# Sequence changes in a minibinder modelled against RhaR

## Target and site

The target was the HTH-type transcriptional activator RhaR from Bacteroidota, or possibly one domain of it.

Target sequence: MIYQGKQNEYFELEYVDCDNFRSFRPIVSGALQLLWFQSDGNKLIIDGIHQTFNNNQIVSLSQYHHVQYEQINAMKMLRFNSEFYCIINHDSEVGCKGVLYYTPAKIPVVSVQEPQFAIMNDAWNLTDMELEMKDELQLEMLQIVLKRILILCTRIYKMQGTLSFIDDSQHNLIREFNFLVEQNFKEQHSVSYYAGLLHKSPKTITNTFKKIDEKSPLQLIHDRILLEAKNLLHYTKRDISEIAYELGFENVQVFSRFFKRLSGISPTEFRLK

The binder was a 66-residue minibinder with this starting sequence: MMQYFLDRMRRRGASDDEAIDAYFDFEEYVQLEAGDAPFLGLNVDDMSDEQLEELDRLFEEFLRSR

The two are predicted to dock like this:
Amino acid sequence: MIYQGKQNEYFELEYVDCDNFRSFRPIVSGALQLLWFQSDGNKLIIDGIHQTFNNNQIVSLSQYHHVQYEQINAMKMLRFNSEFYCIINHDSEVGCKGVLYYTPAKIPVVSVQEPQFAIMNDAWNLTDMELEMKDELQLEMLQIVLKRILILCTRIYKMQGTLSFIDDSQHNLIREFNFLVEQNFKEQHSVSYYAGLLHKSPKTITNTFKKIDEKSPLQLIHDRILLEAKNLLHYTKRDISEIAYELGFENVQVFSRFFKRLSGISPTEFRLK
Amino acid sequence: MMQYFLDRMRRRGASDDEAIDAYFDFEEYVQLEAGDAPFLGLNVDDMSDEQLEELDRLFEEFLRSR
Repeated sequence: MIYQGKQNEYFELEYVDCDNFRSFRPIVSGALQLLWFQSDGNKLIIDGIHQTFNNNQIVSLSQYHHVQYEQINAMKMLRFNSEFYCIINHDSEVGCKGVLYYTPAKIPVVSVQEPQFAIMNDAWNLTDMELEMKDELQLEMLQIVLKRILILCTRIYKMQGTLSFIDDSQHNLIREFNFLVEQNFKEQHSVSYYAGLLHKSPKTITNTFKKIDEKSPLQLIHDRILLEAKNLLHYTKRDISEIAYELGFENVQVFSRFFKRLSGISPTEFRLK
Repeated sequence: MMQYFLDRMRRRGASDDEAIDAYFDFEEYVQLEAGDAPFLGLNVDDMSDEQLEELDRLFEEFLRSR
């Protein structure tokens, strides 16, 4: 069931099972996801890696993940875009600093257990009920319930691995880099800007990315700009020049070459698809 | 920075599209090879003579490596 707001707010809650999983796209462009598995033996391919998820595991997926469903037995699937709820603007409230969505290499897995299960289950059921309400408060109520779900996930995840999580400074550095890129990518395209915010040299950042076998920091920045460009081209009627300037390009010609270099086609061709 | 690079490429006879494509290749080259060197994102007008010499050196190294 989908909520679509007047300001392009998007929120979706679906029940996915062995009979219907092939009809769902594993990724929606520009959306973050929570998958709450309701059974054992759910098999996904995430970034080329085969993984099995079991009952009461919740996984968070960002726009950076490539996902395929091999076999889904039962799960609840929650999706939302930044227009609905911006994780970056609300980071102080959910306390994660990119832990749920911007963790390099590994997918966060939240295991919901007895004390938290009832509260988590109530929040997801309230979301279901609120999606059926068609009043002027629906948007605000869905946002409140999503915020509650995100806080619960963050708390459980931190409790599961807080000590090991604190000691991994290289993964923390990449996560903080990714988080800063999400906040600033429209205005700041250079690795040196982000390295400066982290009090590191660009070489230190690049070498840290190499050690973890992640995309380079420059590729990460460029991929985020490209994702936003694709969303603006697809979901708005704005002039390509206006999009170029919003994304921090000096002119439309530079933006068009950037876009074609990364996507293989021009912005005009992309919009016409 | 980008405009400085584009102007140098145009003086070498590159089309606008060729110069822009080369700039993105240069940006990637600097990240992989130089690391800490140039002042990507800085205004060229604010660079010292030593910084401009380093930038020009990296530009020439890049062109030789292509």

The largely helical site combined nonpolar target residues (V191, L218, V254, F258) with basic ones (K203, R257, R261), and the binder met it mainly through helix 2 and the following loop. All structures and effects on binding described here came from computation, not experiment. Each design was built on and compared with the best one so far, called the baseline.

## Design 1: I20->L

Assuming the binder acquired I20->L, the complex was predicted to be far less stable. In helix 2, I20 had packed against target Q253, V254 and R257, whereas the leucine variant could not be placed reliably. The two side chains match in size and are both nonpolar, so the fit probably depended on where the chain branches.

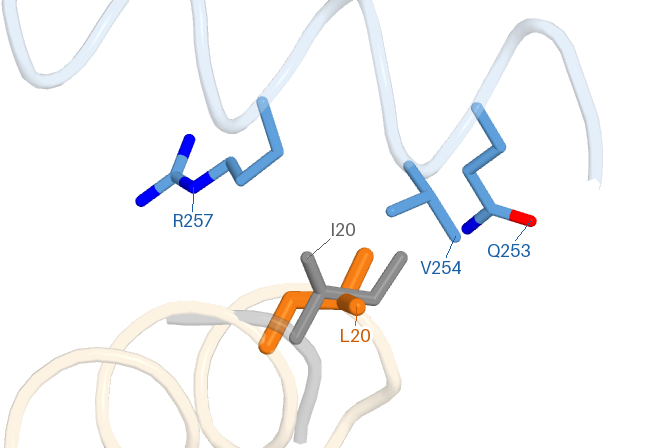
I20->L near target Q253, V254 and R257, with the old side chain gray, the new one orange and target residues blue. The close-ups each come from a single predicted structure, whose polar contacts are dashed; the description keeps to bonds found in a majority of the models.

## Design 2: E27->F + L32->R

The E27->F + L32->R variant's predicted binding fell far below the baseline's. Both sites lay in helix 2, where E27 had rested against target L218 and hydrogen-bonded to H222, and L32 had grazed K210. No dependable complex emerged. Phenylalanine cannot keep that hydrogen bond and arginine might be repelled by K210, but the two effects were not separated.

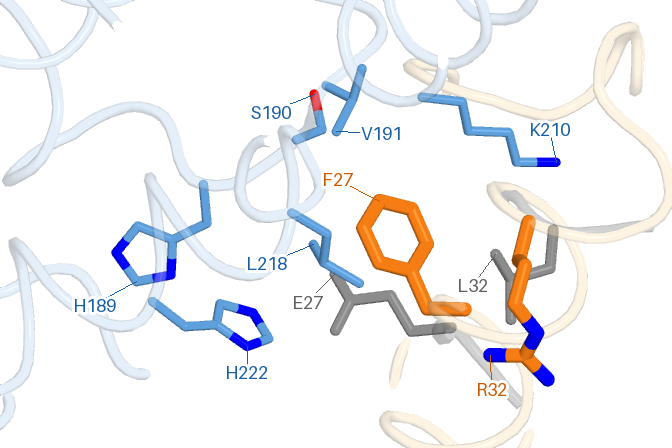
E27->F + L32->R overlaid on the earlier pose, near target K210, L218 and H222.

## Design 3: L40->Q

With L40->Q, predicted binding held about steady, and the baseline was kept. The loop residue L40 had hydrogen-bonded through its backbone to target S192, while Q40 only brushed S192 and P202. Neither that bond nor the leucine side chain appeared essential.

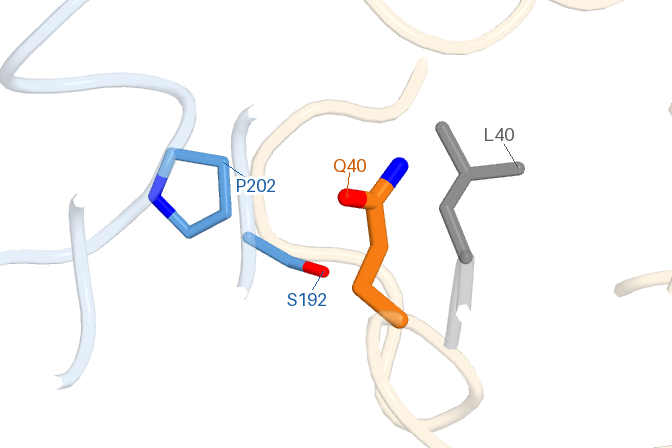
L40->Q near target S192 and P202, with the old binder overlaid on the new pose.

## Design 4: F24->Q

Set against the baseline, F24->Q was predicted to bind far worse. The F24 ring in helix 2 had lain against target V254, F258 and R261, and without it the binder's position was uncertain. A smaller, polar amide was probably a poor replacement for a flat ring covering nonpolar surface.

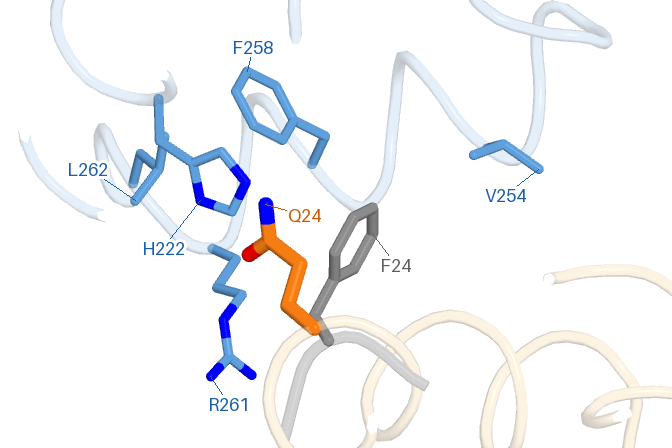
F24->Q overlaid on the earlier pose, near target V254, F258 and R261.

## Design 5: M2->Y + D17->A

Once the binder carried M2->Y + D17->A, the modelled complex was much less stable. M2 in helix 1 had packed against target V254, and D17 in helix 2 had hydrogen-bonded to Q253 while resting on R257. The variant had no reliable placement. Alanine removed a hydrogen-bonding acid and tyrosine added rigid bulk, and either could have been responsible.

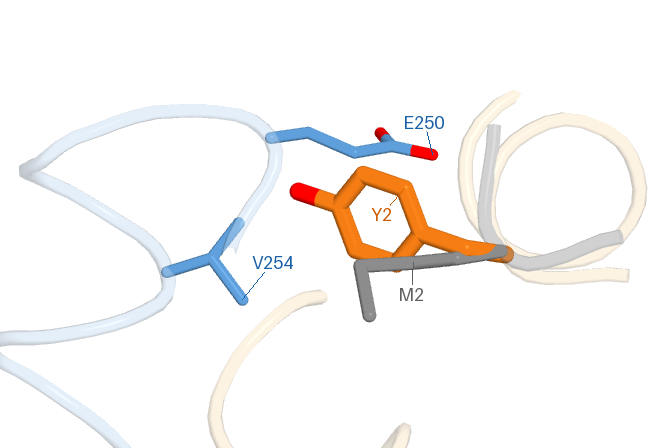
M2->Y near target E250 and V254.

## Design 6: F24->H + D36->V

The F24->H + D36->V variant greatly underperformed the baseline in predicted binding, and its docking was uncertain. Histidine offered target V254 and F258 a smaller, more polar ring. In the loop, valine removed the negative charge of D36, which had lain against target K203. Both were plausible costs, but their shares were unknown.

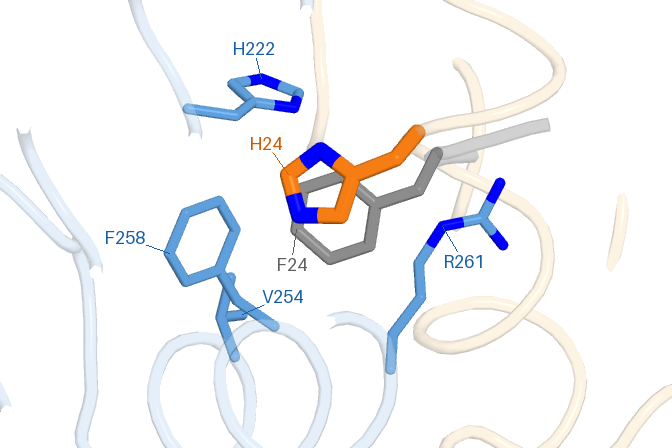
F24->H overlaid on the earlier pose, near target V254, F258 and R261.

## Design 7: F24->M

With F24->M, predicted binding weakened sharply. No trustworthy arrangement replaced the ring's contacts with target V254, F258 and R261. Methionine is nonpolar but flexible, which suggested that hydrophobicity alone was insufficient and that the breadth and rigidity of phenylalanine mattered.

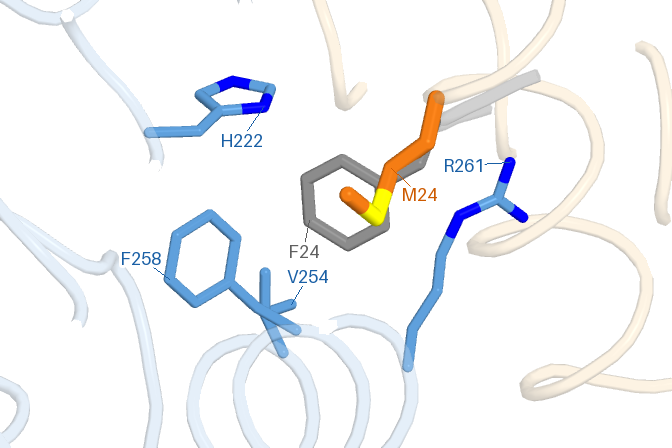
F24->M near target V254, F258 and R261.

## Design 8: D21->N + Q31->R

Relative to the baseline, D21->N + Q31->R was computed to bind far worse. In helix 2, D21 had formed a salt bridge with target R257, and Q31 had packed against V191 and L218. The variant could not be positioned with confidence. Removing an acid and adding a base both made the binder more positive, which may have clashed with this basic site, though neither change was tested alone.

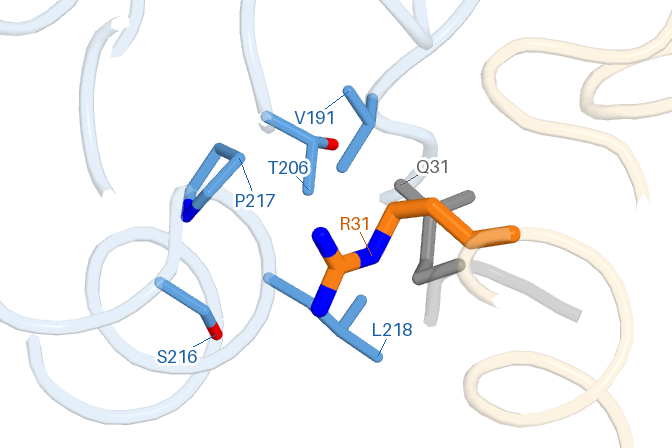
Q31->R overlaid on the earlier pose, near target V191, S216 and L218.

## Design 9: F24->T + E28->I

Given F24->T + E28->I, the complex was expected to be far less stable, and no clear binding mode was found. Threonine was probably too short to cover target V254 and F258 as the ring had. One helical turn along, isoleucine could not reproduce the salt bridge from E28 to target R261. Since other replacements of F24 were damaging alone, the cost of E28->I remained unknown.

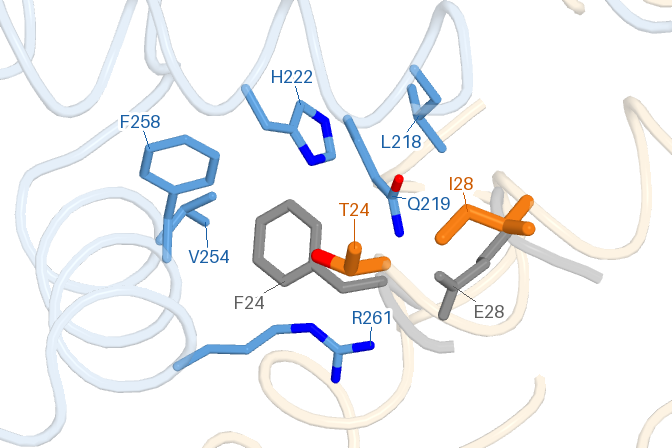
F24->T + E28->I overlaid on the earlier pose, near target V254, F258 and R261.

## Design 10: D17->E

The D17->E variant's predicted binding underperformed the baseline's. D17 had hydrogen-bonded to target Q253 and packed against R257, whereas E17 lost the bond and only skimmed R257. The charge was unchanged, so the extra methylene probably moved the carboxylate out of register with its partners.

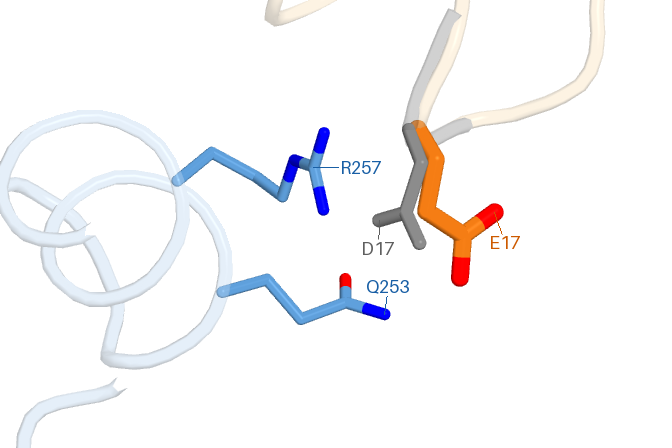
D17->E near target Q253 and R257.

## Design 11: F24->D

With F24->D, modelled binding weakened severely, and the binder lacked a credible placement. Aspartate might in principle pair with target R261, but it also put a short, charged group where the ring had covered V254 and F258. As with the other replacements here, loss of broad nonpolar packing was the likely cause.

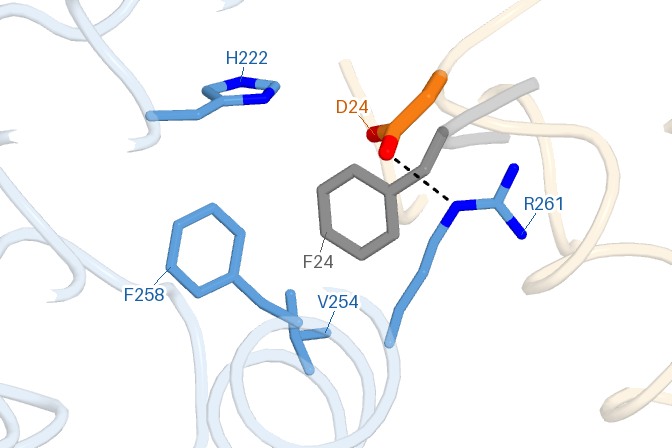
F24->D near target V254, F258 and R261.

## Design 12: G35->P + N43->D

Compared with the baseline, G35->P + N43->D was predicted to bind better, and it became the new baseline. G35 in the loop had only grazed target P202 and K203, while P35 packed against both. Proline supplied nonpolar surface and may have stiffened the loop. Loop position 43 made no persistent target contact before or after, but its added negative charge could have helped, so the gain could not be assigned to proline alone.

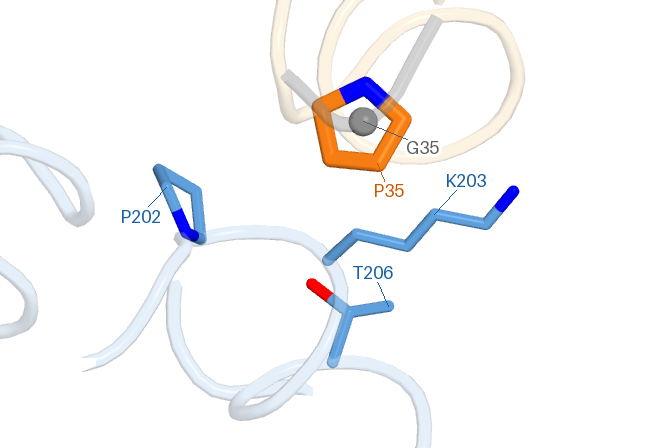
G35->P near target P202, K203 and T206.

## Design 13: I20->S

Assuming the binder acquired I20->S, the complex was predicted to be much less stable. The packing against target Q253, V254 and R257 gave way to an uncertain placement. Serine is small and polar, and probably left this patch unfilled. Together with the leucine result, this suggested a need for both the bulk and the shape of isoleucine.

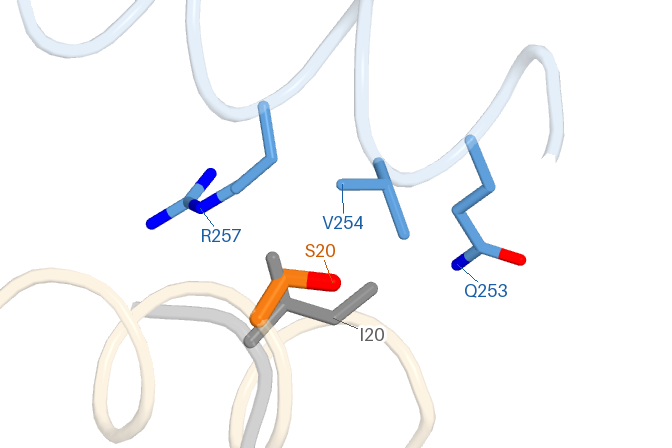
I20->S near target Q253, V254 and R257.

## Design 14: Q31->E

The Q31->E variant outperformed the baseline in predicted binding and was carried forward. In the preceding baseline, Q31 had packed against target V191 and L218 and hydrogen-bonded to T206. E31 kept the L218 packing and traded the other contacts for hydrogen bonds to S216 and the L218 backbone. A carboxylate accepts hydrogen bonds through both oxygens, which probably suited the serine hydroxyl and backbone NH better than an amide did.

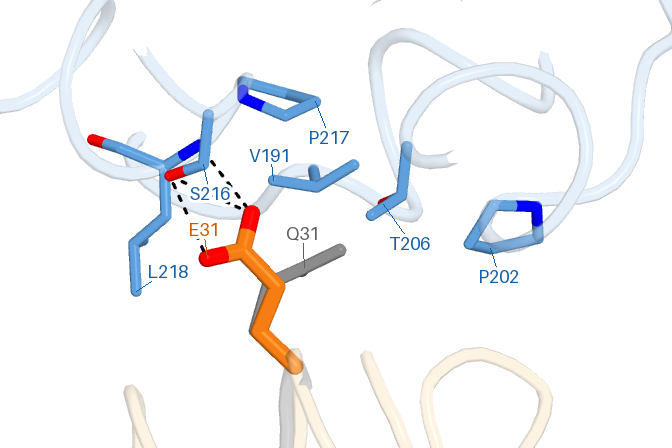
Q31->E near target V191, T206, S216 and L218.

## Design 15: E31->R + D36->E

With E31->R + D36->E, predicted binding weakened greatly, and no reliable complex was obtained. Arginine, a hydrogen-bond donor, was ill suited to replace E31 as the acceptor for target S216 and the L218 backbone. D36 had packed against target K203 and hydrogen-bonded to its backbone, a geometry that the longer glutamate may have disturbed. Both designs containing R31 fared badly, but each carried a second change.

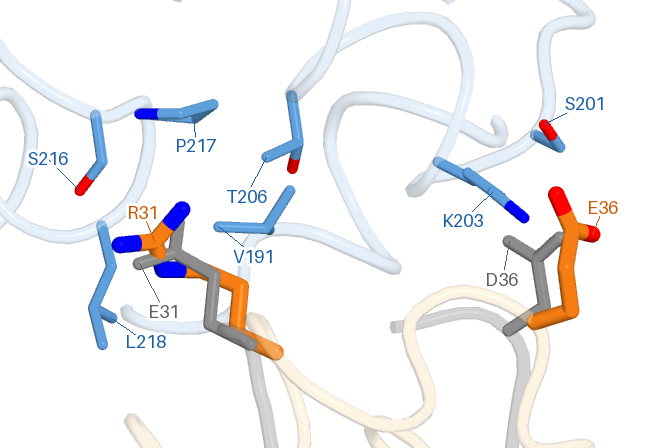
E31->R + D36->E overlaid on the earlier pose, near target K203, S216 and L218.

## Design 16: Y4->W + E53->R

Against the baseline, Y4->W + E53->R was computed to bind better and was adopted. Neither position 4 in helix 1 nor position 53 in helix 3 held a lasting target contact before or after, and binder P35 lost its packing against target P202. The contacts did not explain the gain, although an indirect effect on the binder's fold was possible.

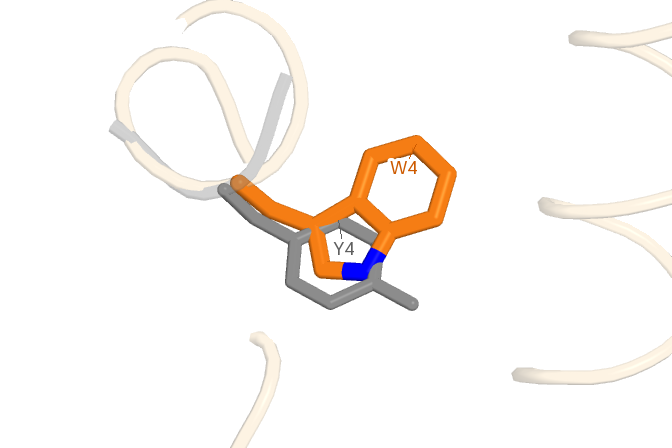
Y4->W, with no target residue near enough to be drawn.

## Final design

The best design overall was design 16, carrying Y4->W + Q31->E + G35->P + N43->D + E53->R. It was predicted to bind far better than the starting design, with a confidently modelled interface.

Final sequence: MMQWFLDRMRRRGASDDEAIDAYFDFEEYVELEAPDAPFLGLDVDDMSDEQLRELDRLFEEFLRSR

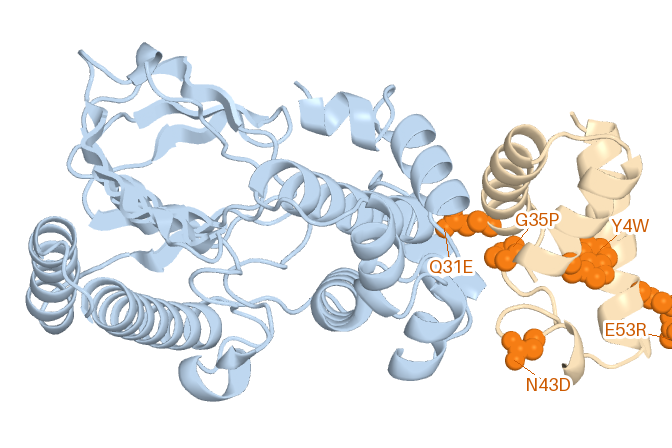
The final complex, with the target pale blue, the binder pale orange and side chains differing from the start as orange spheres.

## What the predictions favored

The predictions favored a closely fitted nonpolar center on binder helix 2. Isoleucine at position 20 packed against target Q253, V254 and R257, and phenylalanine at 24 against F258 and R261 in the final model. Binder M2 added packing on target V254.

Around this center, the models favored well-placed acids. The short aspartate at binder position 17 engaged target Q253 and R257, and glutamate at 31 hydrogen-bonded to S216 and the L218 backbone. Salt bridges also joined binder D21 to target R257, and binder D25 and E28 to R261, though their individual worth was not established. In the binder loop, P35 and D36 lay against target K203, while position 40 tolerated glutamine.

The predictions argued most clearly against replacing I20 or F24, even with nonpolar residues of similar size, and against lengthening D17. Paired changes suggested, less firmly, avoiding arginine at position 31 and the removal of acids facing the target.